# Designing an antibody Fv against YtxJ

The target was the bacillithiol system redox-active protein YtxJ from Ignavibacteriota, possibly a single domain of it.

Target sequence: MQENQINIAPIQNLQEESFRQLLVEPIVVLYKHSPSCGVSLFAQSEILQFALKHTEIPVYQVDVLRQRPLSTLIATETGIPHKSPQVILLREGKPLWNTSHFKIRATTLADVIAKV

Starting Fv, numbered sequentially along each chain: VH: QVQLTESGPGLVAPSQSLSITCTVSGFSLSETAVHWVRQPPGKGLEWLVVIIRSGYGLYNSALKSRLSISKDNSKSQVFLKMNSLQTDDTAMYYCARLPGDYYWGQGTTLTVSS VL: DIELTQSPATLSVTPGDSVSLSCRASQSINNKLHWYQQKSHESPRLLIKYARTLESGIPSRFSGSGSGTDFTLSINSVETEDFGMYFCQQSKLIPYTFGGGTKLEIK

Modelled complex:
Amino acid sequence: MQENQINIAPIQNLQEESFRQLLVEPIVVLYKHSPSCGVSLFAQSEILQFALKHTEIPVYQVDVLRQRPLSTLIATETGIPHKSPQVILLREGKPLWNTSHFKIRATTLADVIAKV
Amino acid sequence: QVQLTESGPGLVAPSQSLSITCTVSGFSLSETAVHWVRQPPGKGLEWLVVIIRSGYGLYNSALKSRLSISKDNSKSQVFLKMNSLQTDDTAMYYCARLPGDYYWGQGTTLTVSS
Amino acid sequence: DIELTQSPATLSVTPGDSVSLSCRASQSINNKLHWYQQKSHESPRLLIKYARTLESGIPSRFSGSGSGTDFTLSINSVETEDFGMYFCQQSKLIPYTFGGGTKLEIK
């Protein structure tokens, strides 16, 4: 493919230098992913289903194995202890809700967003 | 109701430093980011800086060397400090909530003149 | 930095006319484009957020359209209180940036 096709992936990869900029956003979903974990593969599929149905909600992914400083920064800045896989809902940087492991479900996340 | 109110010295000599205060009500600074924007007379708007809930400042890089932002959550105040003032820093200075909630203060005029 | 270019710079109209104001971004900003009105000696007043969403309390004669790089503010049947300056603003990337403005004036 000679010209890079810009695909709007529903999940964006988060870089450390961009994280604090997210803390001004009205609503953001952060997903911590561990690539070598079966539980994370399940969770990533659920996050993708959510993101495809809720294209107006920014969804960011962090690779917790490759981006340890960013994973630590998220825990420090939000006050939410690190887990993986983990999803955190932020409003202007304030954590409103989080869950982890097999509790990460597209339907649960949709329900939580609807209450916000 | 949400309000933001700017206050500052009005007139400052060149090369001096400035502190402008934004006093807020109807929301908590511990939960909300506050932005600063200025507008020179008859000209457009220029975004300066935001302070996020944790107190970390994100600056317009063109002005970063001269700006600092801080806040006092208990007093509901945000402080903008600007050093090495020049006459082209003359402007209306606004504090605001952006982009999700759009509340602007009434602004305070700064004139930099001998 | 993301540059926003507004056109035209000045638009002279008679009350009752319908008008469109253009804002173009130097790169895609998705829907993170907002429209403000500013009258002399007043703070900016938000009209449209996220390209198309009318702010509460703003008359329905105002509407927004576009995404990516090309955005339009439309005013259907201009009223006398609509004269003033109009700015677009992007919130995709810091520093946030504003267009140079369009002056809507009476013909």
């Amino acid at each position: 493919m000679q010209e890079n096709q810009i695909n709007i992936a529903p999940i964006q990869n988060l870089q450390e230098e961009s994280f604090r900029q997210l803390l001004v956003e009205p609503i953001v979903v952060l997903y911590k992913h561990s690539p070598s974990c079966g539980v994370s593969l399940f969770a990533q599929s659920e996050i993708l289903q959510f993101a495809l149905k809720h294209t107006e909600i920014p969804v960011y992914q962090v690779d917790v194995l490759r981006q340890r400083p960013l994973s630590t920064l998220i825990a420090t800045e939000t006050g939410i202890p690190h887990k993986s896989p983990q999803v955190i809902l932020l409003r202007e940087g304030k954590p409103l809700w989080n869950t982890s492991h097999f509790k990460i479900r597209a339907t649960t996340l949709a329900d939580v967003i609807a209450k916000v | 109701q949400v309000q933001l109110t700017e206050s500052g010295p009005g007139l400052v000599a060149p090369s001096q430093s400035l502190s402008i205060t934004c006093t807020v009500s109807g929301f908590s600074l511990s939960e909300t980011a506050v932005h600063w924007v200025r507008q020179p007379p008859g000209k457009g708007l220029e975004w300066l800086v935001v302070i996020i809930r944790s107190g970390y400042g994100l600056y317009n890089s063109a002005l970063k060397s001269r700006l600092s932002i801080s806040k006092d959550n208990s007093k509901s105040q945000v402080f903008l400090k600007m050093n090495s003032l020049q006459t082209d820093d003359t402007a209306m200075y606004y504090c605001a909530r952006l982009p999700g909630d759009y509340y602007w203060g009434q602004g305070t005029t700064l004139t930099v003149s001998s | 930095d993301i540059e926003l270019t507004q056109s035209p710079a000045t638009l002279s109209v008679t009350p009752g006319d319908s008008v469109s104001l253009s804002c173009r971004a130097s790169q895609s900003i998705n829907n993170k484009l907002h429209w403000y009105q500013q009258k002399s000696h007043e703070s900016p007043r938000l009209l449209i957020k996220y390209a198309r969403t009318l702010e509460s309390g703003i008359p329905s004669r105002f509407s927004g359209s576009g995404s990516g790089t090309d955005f339009t503010l439309s005013i259907n049947s201009v009223e006398t209180e609509d004269f003033g300056m109009y700015f677009c603003q992007q919130s995709k990337l810091i520093p946030y940036t504003f267009g140079g403005g369009t002056k809507l004036e009476i013909k």

All structures and binding effects here came from computation rather than measurement.

## Around target R20, E77 and K94

Basically, heavy-chain L58F + light-chain I94T pushed predicted binding far below that of the starting design. Heavy-chain L58 had rested against target R20, while light-chain I94 had packed against target Q21 and hydrogen-bonded to it through its backbone. The new design could not be placed reliably on the target, so its contacts could not show which replacement was responsible.

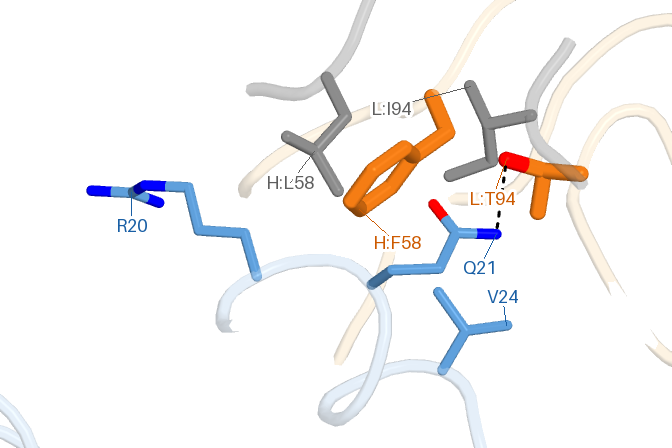
Heavy-chain L58F + light-chain I94T near target R20, Q21 and V24, with old side chains gray, new ones orange and target residues blue. Throughout, dashed lines are the polar contacts of just the one model drawn; the description keeps to bonds found in a majority of the models.

Once heavy-chain S54A was made, the modelled grip was far looser than that of the baseline, meaning the best design so far. This CDR-H2 serine had only grazed target E77, and the alanine design gave no trustworthy pose. The hydroxyl may have mattered, but so faint a contact did not explain so large a loss.

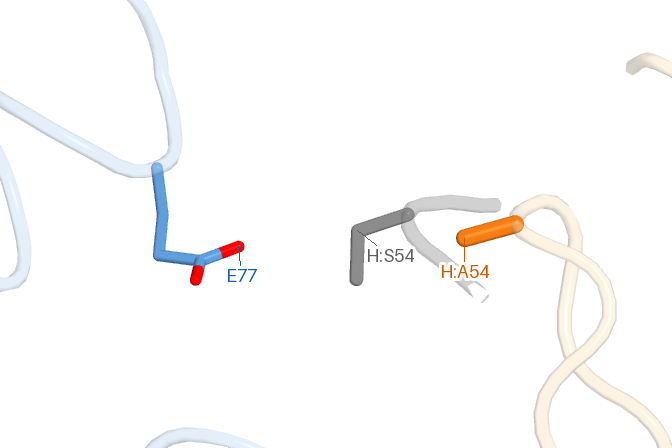
Heavy-chain S54A beside target E77.

Relative to the baseline, heavy-chain E31D was predicted to bind better. In CDR-H1, both acids lay against target K94 and formed a salt bridge with it. Aspartate is one methylene shorter and may have held the charge in a better position, though the contacts showed no difference. This design became the baseline.

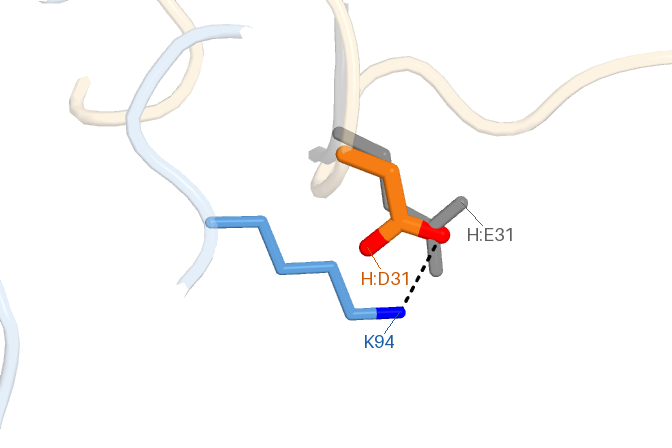
Heavy-chain E31D beside target K94.

Computed binding strength for heavy-chain I52L + light-chain Y96H seemed level with the baseline. The CDR-H2 leucine kept isoleucine's hydrophobic contact with target L23 and also reached target R20. In CDR-L3, histidine brushed target V24 just as tyrosine had. Neither replacement was kept.

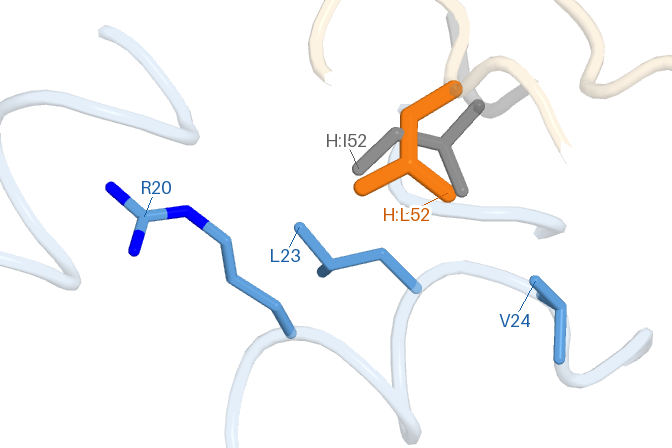
Heavy-chain I52L among target R20, L23 and V24.

## CDR-H1 and the CDR3 loops

Heavy-chain P99R + light-chain K92L pushed predicted binding downward. The CDR-H3 proline had skimmed target P26, whereas arginine packed against target V24 and P26 and formed a salt bridge with target E25. The light-chain leucine just reached target Q21, where lysine had made no lasting contact.

Elsewhere, light-chain K32 lost its own bridge to target E25, heavy-chain D31 stopped packing against target K94, and heavy-chain A33 lost its backbone hydrogen bond to target E92. The arginine may have displaced existing interactions more than it added to them.

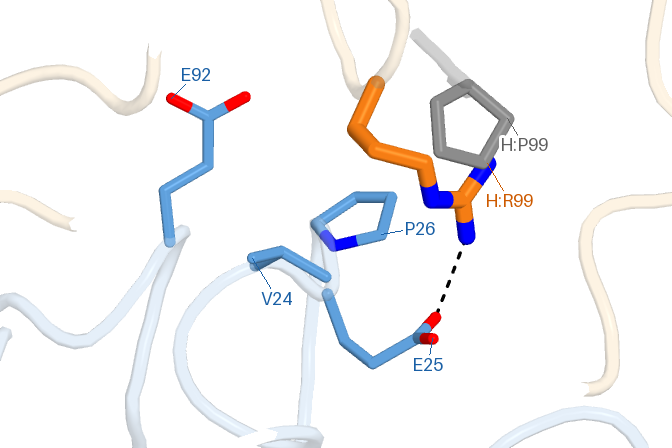
Heavy-chain P99R with target V24, E25, P26 and E92.

With heavy-chain D31N + Y56I in place, the binder was expected to grip far more loosely than the baseline. Asparagine removed the charge that had paired with target K94, and isoleucine removed the ring that had lain against target R20. Either could have hurt, and no dependable pose emerged.

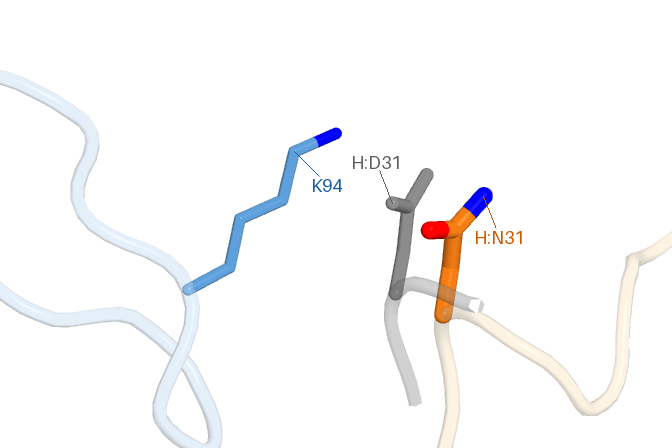
Heavy-chain D31N beside target K94.

Relative to the baseline, heavy-chain D31W + R97K bound worse in the prediction. Tryptophan covered target K94 and P95 but gave up the salt bridge, while the CDR-H3 lysine preserved arginine's bridge to target E92. Heavy-chain A33 lost its backbone bond to target E92, and heavy-chain R53 came away from target G93 and K94. New contacts, including hydrogen bonds from CDR-H2 to target E77, did not compensate. This was consistent with target K94 preferring an acidic partner, although the tryptophan was never tried alone.

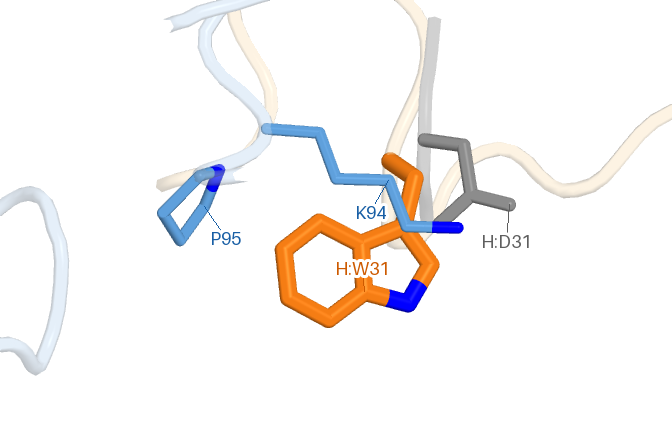
Heavy-chain D31W with target K94 and P95.

Predicted binding strength for light-chain K92H seemed level with the baseline. Neither side chain made steady contact with the target, which probably explained the indifference. The lysine stayed.

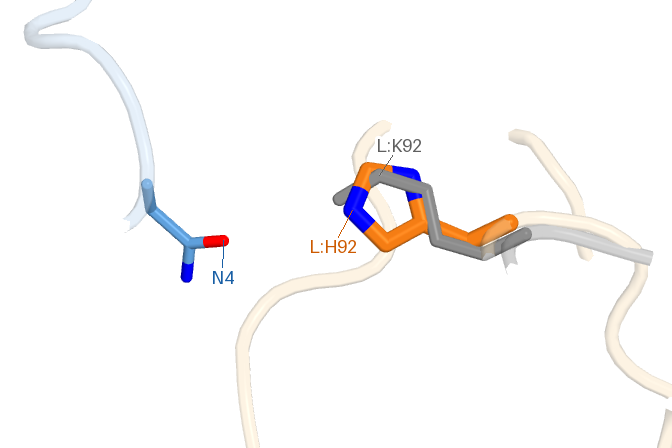
Light-chain K92H, shown with target N4.

## CDR-H2 and its neighbours

Basically, heavy-chain Y56L + light-chain Y50L drove predicted binding sharply downward. The heavy-chain leucine still met target R20, but the CDR-L2 leucine lost tyrosine's faint touch on target P26. Packing also disappeared between heavy-chain D31 and target K94, and between heavy-chain R53 and target G93. A flat tyrosine ring may have supported the target arginine in a way leucine could not.

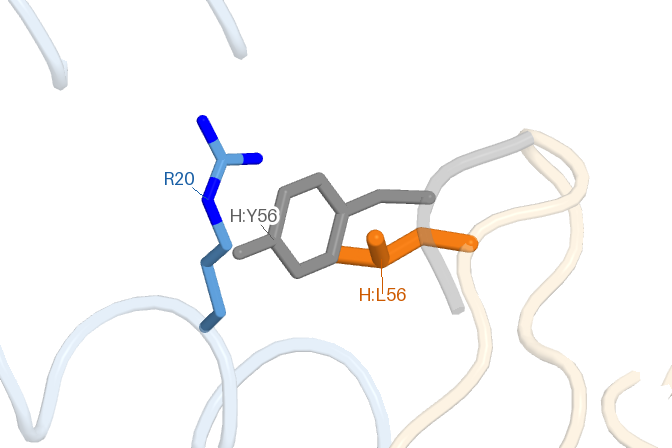
Heavy-chain Y56L beside target R20.

Once heavy-chain L58V + light-chain S91D were introduced, the modelled hold was much weaker than the baseline's. The shorter valine contacted target Q21 instead of R20. Aspartate, like serine before it, only grazed target E25, but it brought a potentially repulsive charge. Heavy-chain P99 gained packing against target V24, while heavy-chain D31 lost its packing against target K94 and heavy-chain A33 its bond to target E92.

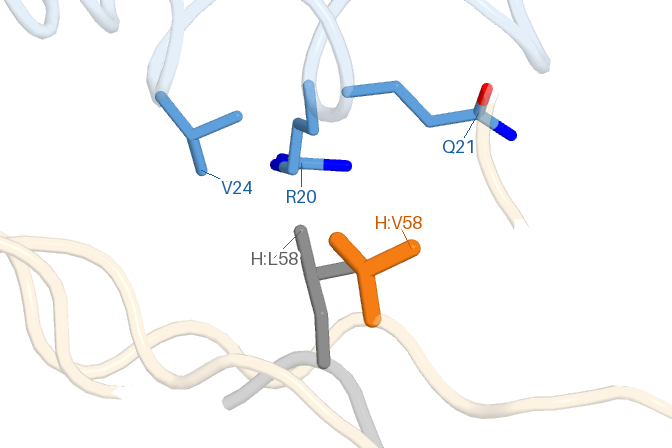
Heavy-chain L58V with target R20, Q21 and V24.

Compared with the baseline, heavy-chain S54A + Y56R was predicted to bind far worse. Alanine lost serine's slight contact with target E77, and arginine formed a salt bridge with that glutamate in place of tyrosine's packing against target R20. CDR-L3 rearranged its contacts along target S18, R20 and Q21, and heavy-chain contacts with target G93 and K94 thinned. Since S54A alone had been very costly earlier, the arginine's share was unclear.

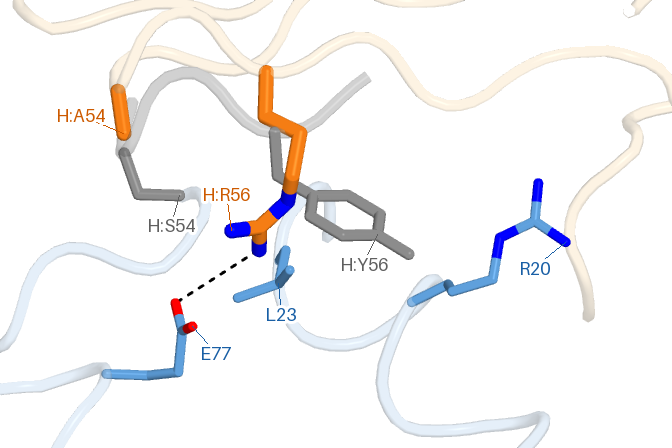
Heavy-chain S54A + Y56R with target R20, L23 and E77.

Modelled binding strength for light-chain Y50K + L93A seemed about equal to the baseline. The original residues had only brushed target P26 and Q21, respectively, and their replacements made no steady contact. Heavy-chain I52 picked up target R20. Both light-chain positions looked peripheral, suggesting that heavy-chain Y56L had been the costlier half of its earlier pairing. The baseline was unchanged.

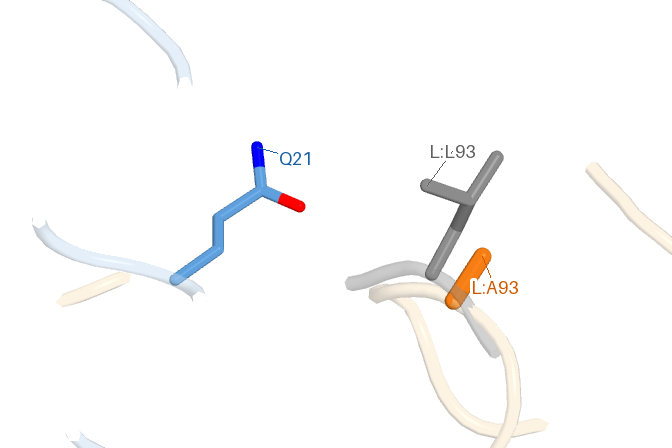
Light-chain L93A beside target Q21.

Heavy-chain A33K + R53Y moved predicted binding essentially nowhere. Lysine retained alanine's backbone bond to target E92 and added a salt bridge there, while also packing against target V24 and hydrogen-bonding to its backbone. Tyrosine extended arginine's coverage of target G93 and K94 to P95. Further hydrogen bonds appeared nearby, but heavy-chain D31 and V50 lost their packing against target K94 and V24, respectively. Gains and losses may have cancelled, and the pair was not kept.

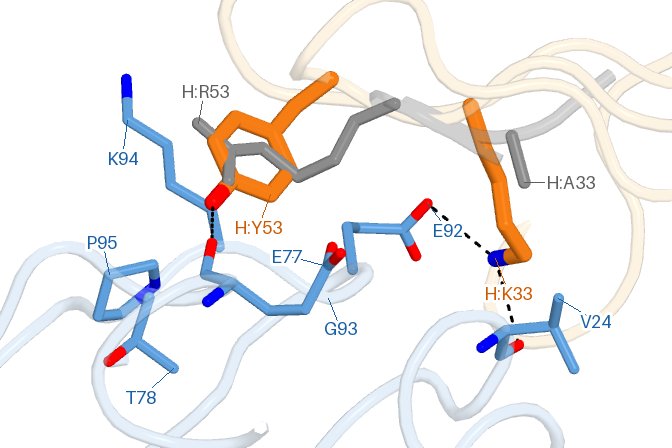
Heavy-chain A33K + R53Y with target V24, E77, T78, E92, G93, K94 and P95.

After heavy-chain Y56F + L58V, the binder was expected to hold on far more loosely than the baseline. Both original side chains had leaned on target R20, and the new design had no reliable pose. Removing just a hydroxyl and a methylene was apparently too much here, though their separate effects remained unknown.

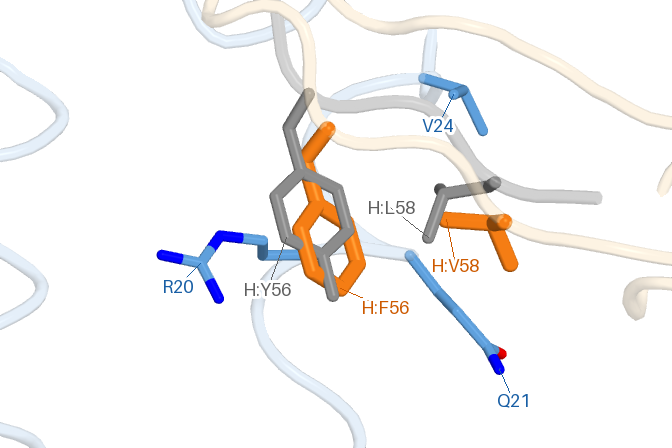
Heavy-chain Y56F + L58V with target R20, Q21 and V24.

## Around target V24 and E92

Relative to the baseline, heavy-chain P99G + G100S was predicted to bind better. Both original CDR-H3 residues had merely skimmed target P26. The new glycine lightly touched target V24, P26 and E92, while serine hydrogen-bonded to target E92 through both backbone and side chain. Heavy-chain S54 also gained a hydrogen bond to target E77. Removing proline may have freed the loop to present serine to the carboxylate, but neither replacement was tested alone. Both joined E31D in the baseline.

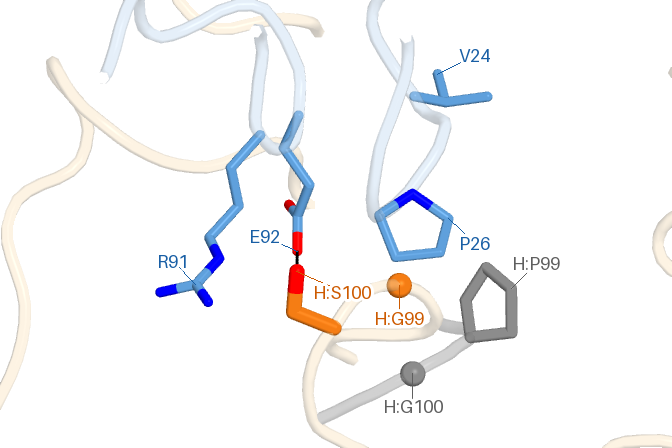
Heavy-chain P99G + G100S with target V24, P26, R91 and E92, the old binder overlaid on the new pose.

Computed binding strength for heavy-chain V50A + R97E seemed lower than for this baseline. Alanine scarcely reached target V24, which valine had packed against, although heavy-chain H35 gained contact there. Arginine had lightly touched target E92, and glutamate now put a like charge beside it. Heavy-chain S100 lost its hydrogen bonds to that same target residue. Repulsion and poorer hydrophobic packing were both plausible causes.

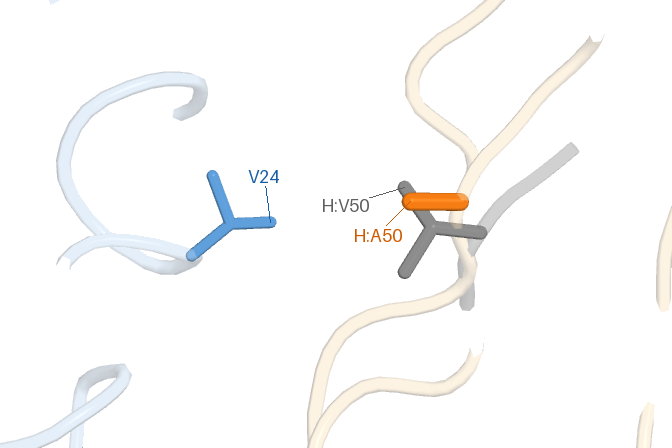
Heavy-chain V50A beside target V24.

Basically, heavy-chain T32Y + A33V pushed predicted binding upward. Threonine had hardly reached target E92, whereas tyrosine lay against target R91 and E92 and hydrogen-bonded to the arginine. Valine preserved alanine's backbone bond to target E92 and added packing against target V24 and E92. Heavy-chain S100 also settled against target P26. Together, the larger CDR-H1 side chains seemed to fill spare room without dislodging their neighbours, and both were kept.

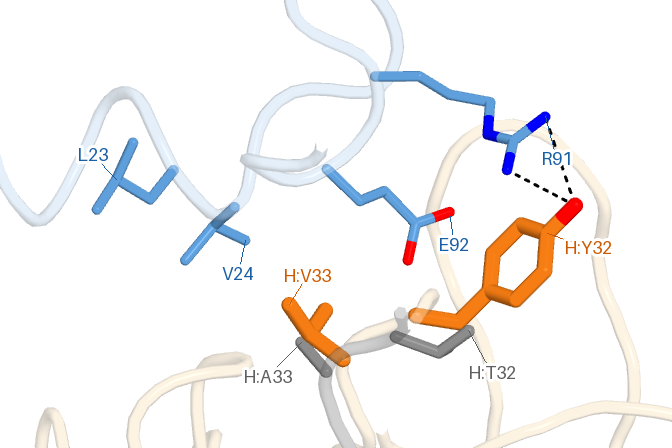
Heavy-chain T32Y + A33V with target L23, V24, R91 and E92.

## The whole interface

The best design carried heavy-chain E31D + T32Y + A33V + P99G + G100S. It was predicted to bind far better than the start, with a confidently modelled interface.

Final sequence: VH: QVQLTESGPGLVAPSQSLSITCTVSGFSLSDYVVHWVRQPPGKGLEWLVVIIRSGYGLYNSALKSRLSISKDNSKSQVFLKMNSLQTDDTAMYYCARLGSDYYWGQGTTLTVSS VL: DIELTQSPATLSVTPGDSVSLSCRASQSINNKLHWYQQKSHESPRLLIKYARTLESGIPSRFSGSGSGTDFTLSINSVETEDFGMYFCQQSKLIPYTFGGGTKLEIK

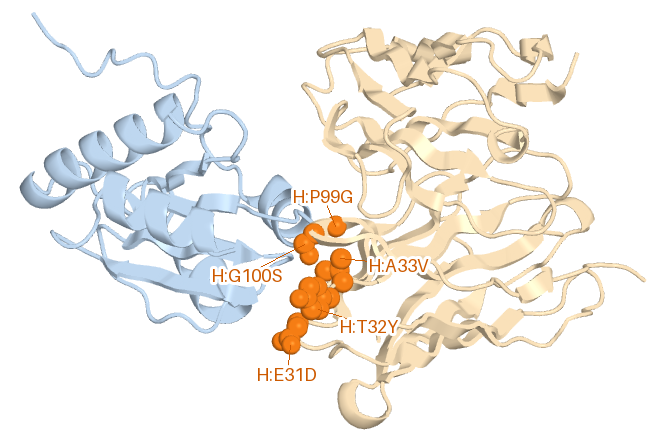
The final complex, with the target pale blue, the binder pale orange and side chains that differ from the start as orange spheres.

The predictions favored close heavy-chain engagement of the target stretch from R91 to K94. That meant a short acid at heavy-chain position 31 for target K94, and a hydrogen-bonding aromatic at 32 paired with a small branched hydrophobe at 33 for target R91, E92 and V24. In CDR-H3, they favored a flexible residue at 99 together with a small hydrogen-bond donor at 100 for target E92.

They also favored preserving heavy-chain CDR-H2: aliphatic V50 and I52 against target V24 and L23, R53 along target G93 and K94, the S54 hydroxyl near target E77, and Y56 and L58 against target R20. Light-chain K32 supplied a positive partner for target E25, and light-chain I94 a hydrophobic one for target V24.

The changes to avoid were those at heavy-chain 54, 56 or 58, since every design altering them had far worse predicted binding, although only S54A was isolated. Designs that removed the acid facing target K94, or placed acids near target E25 or E92, also fared poorly. Extra salt bridges brought no predicted benefit when established contacts were lost along the way.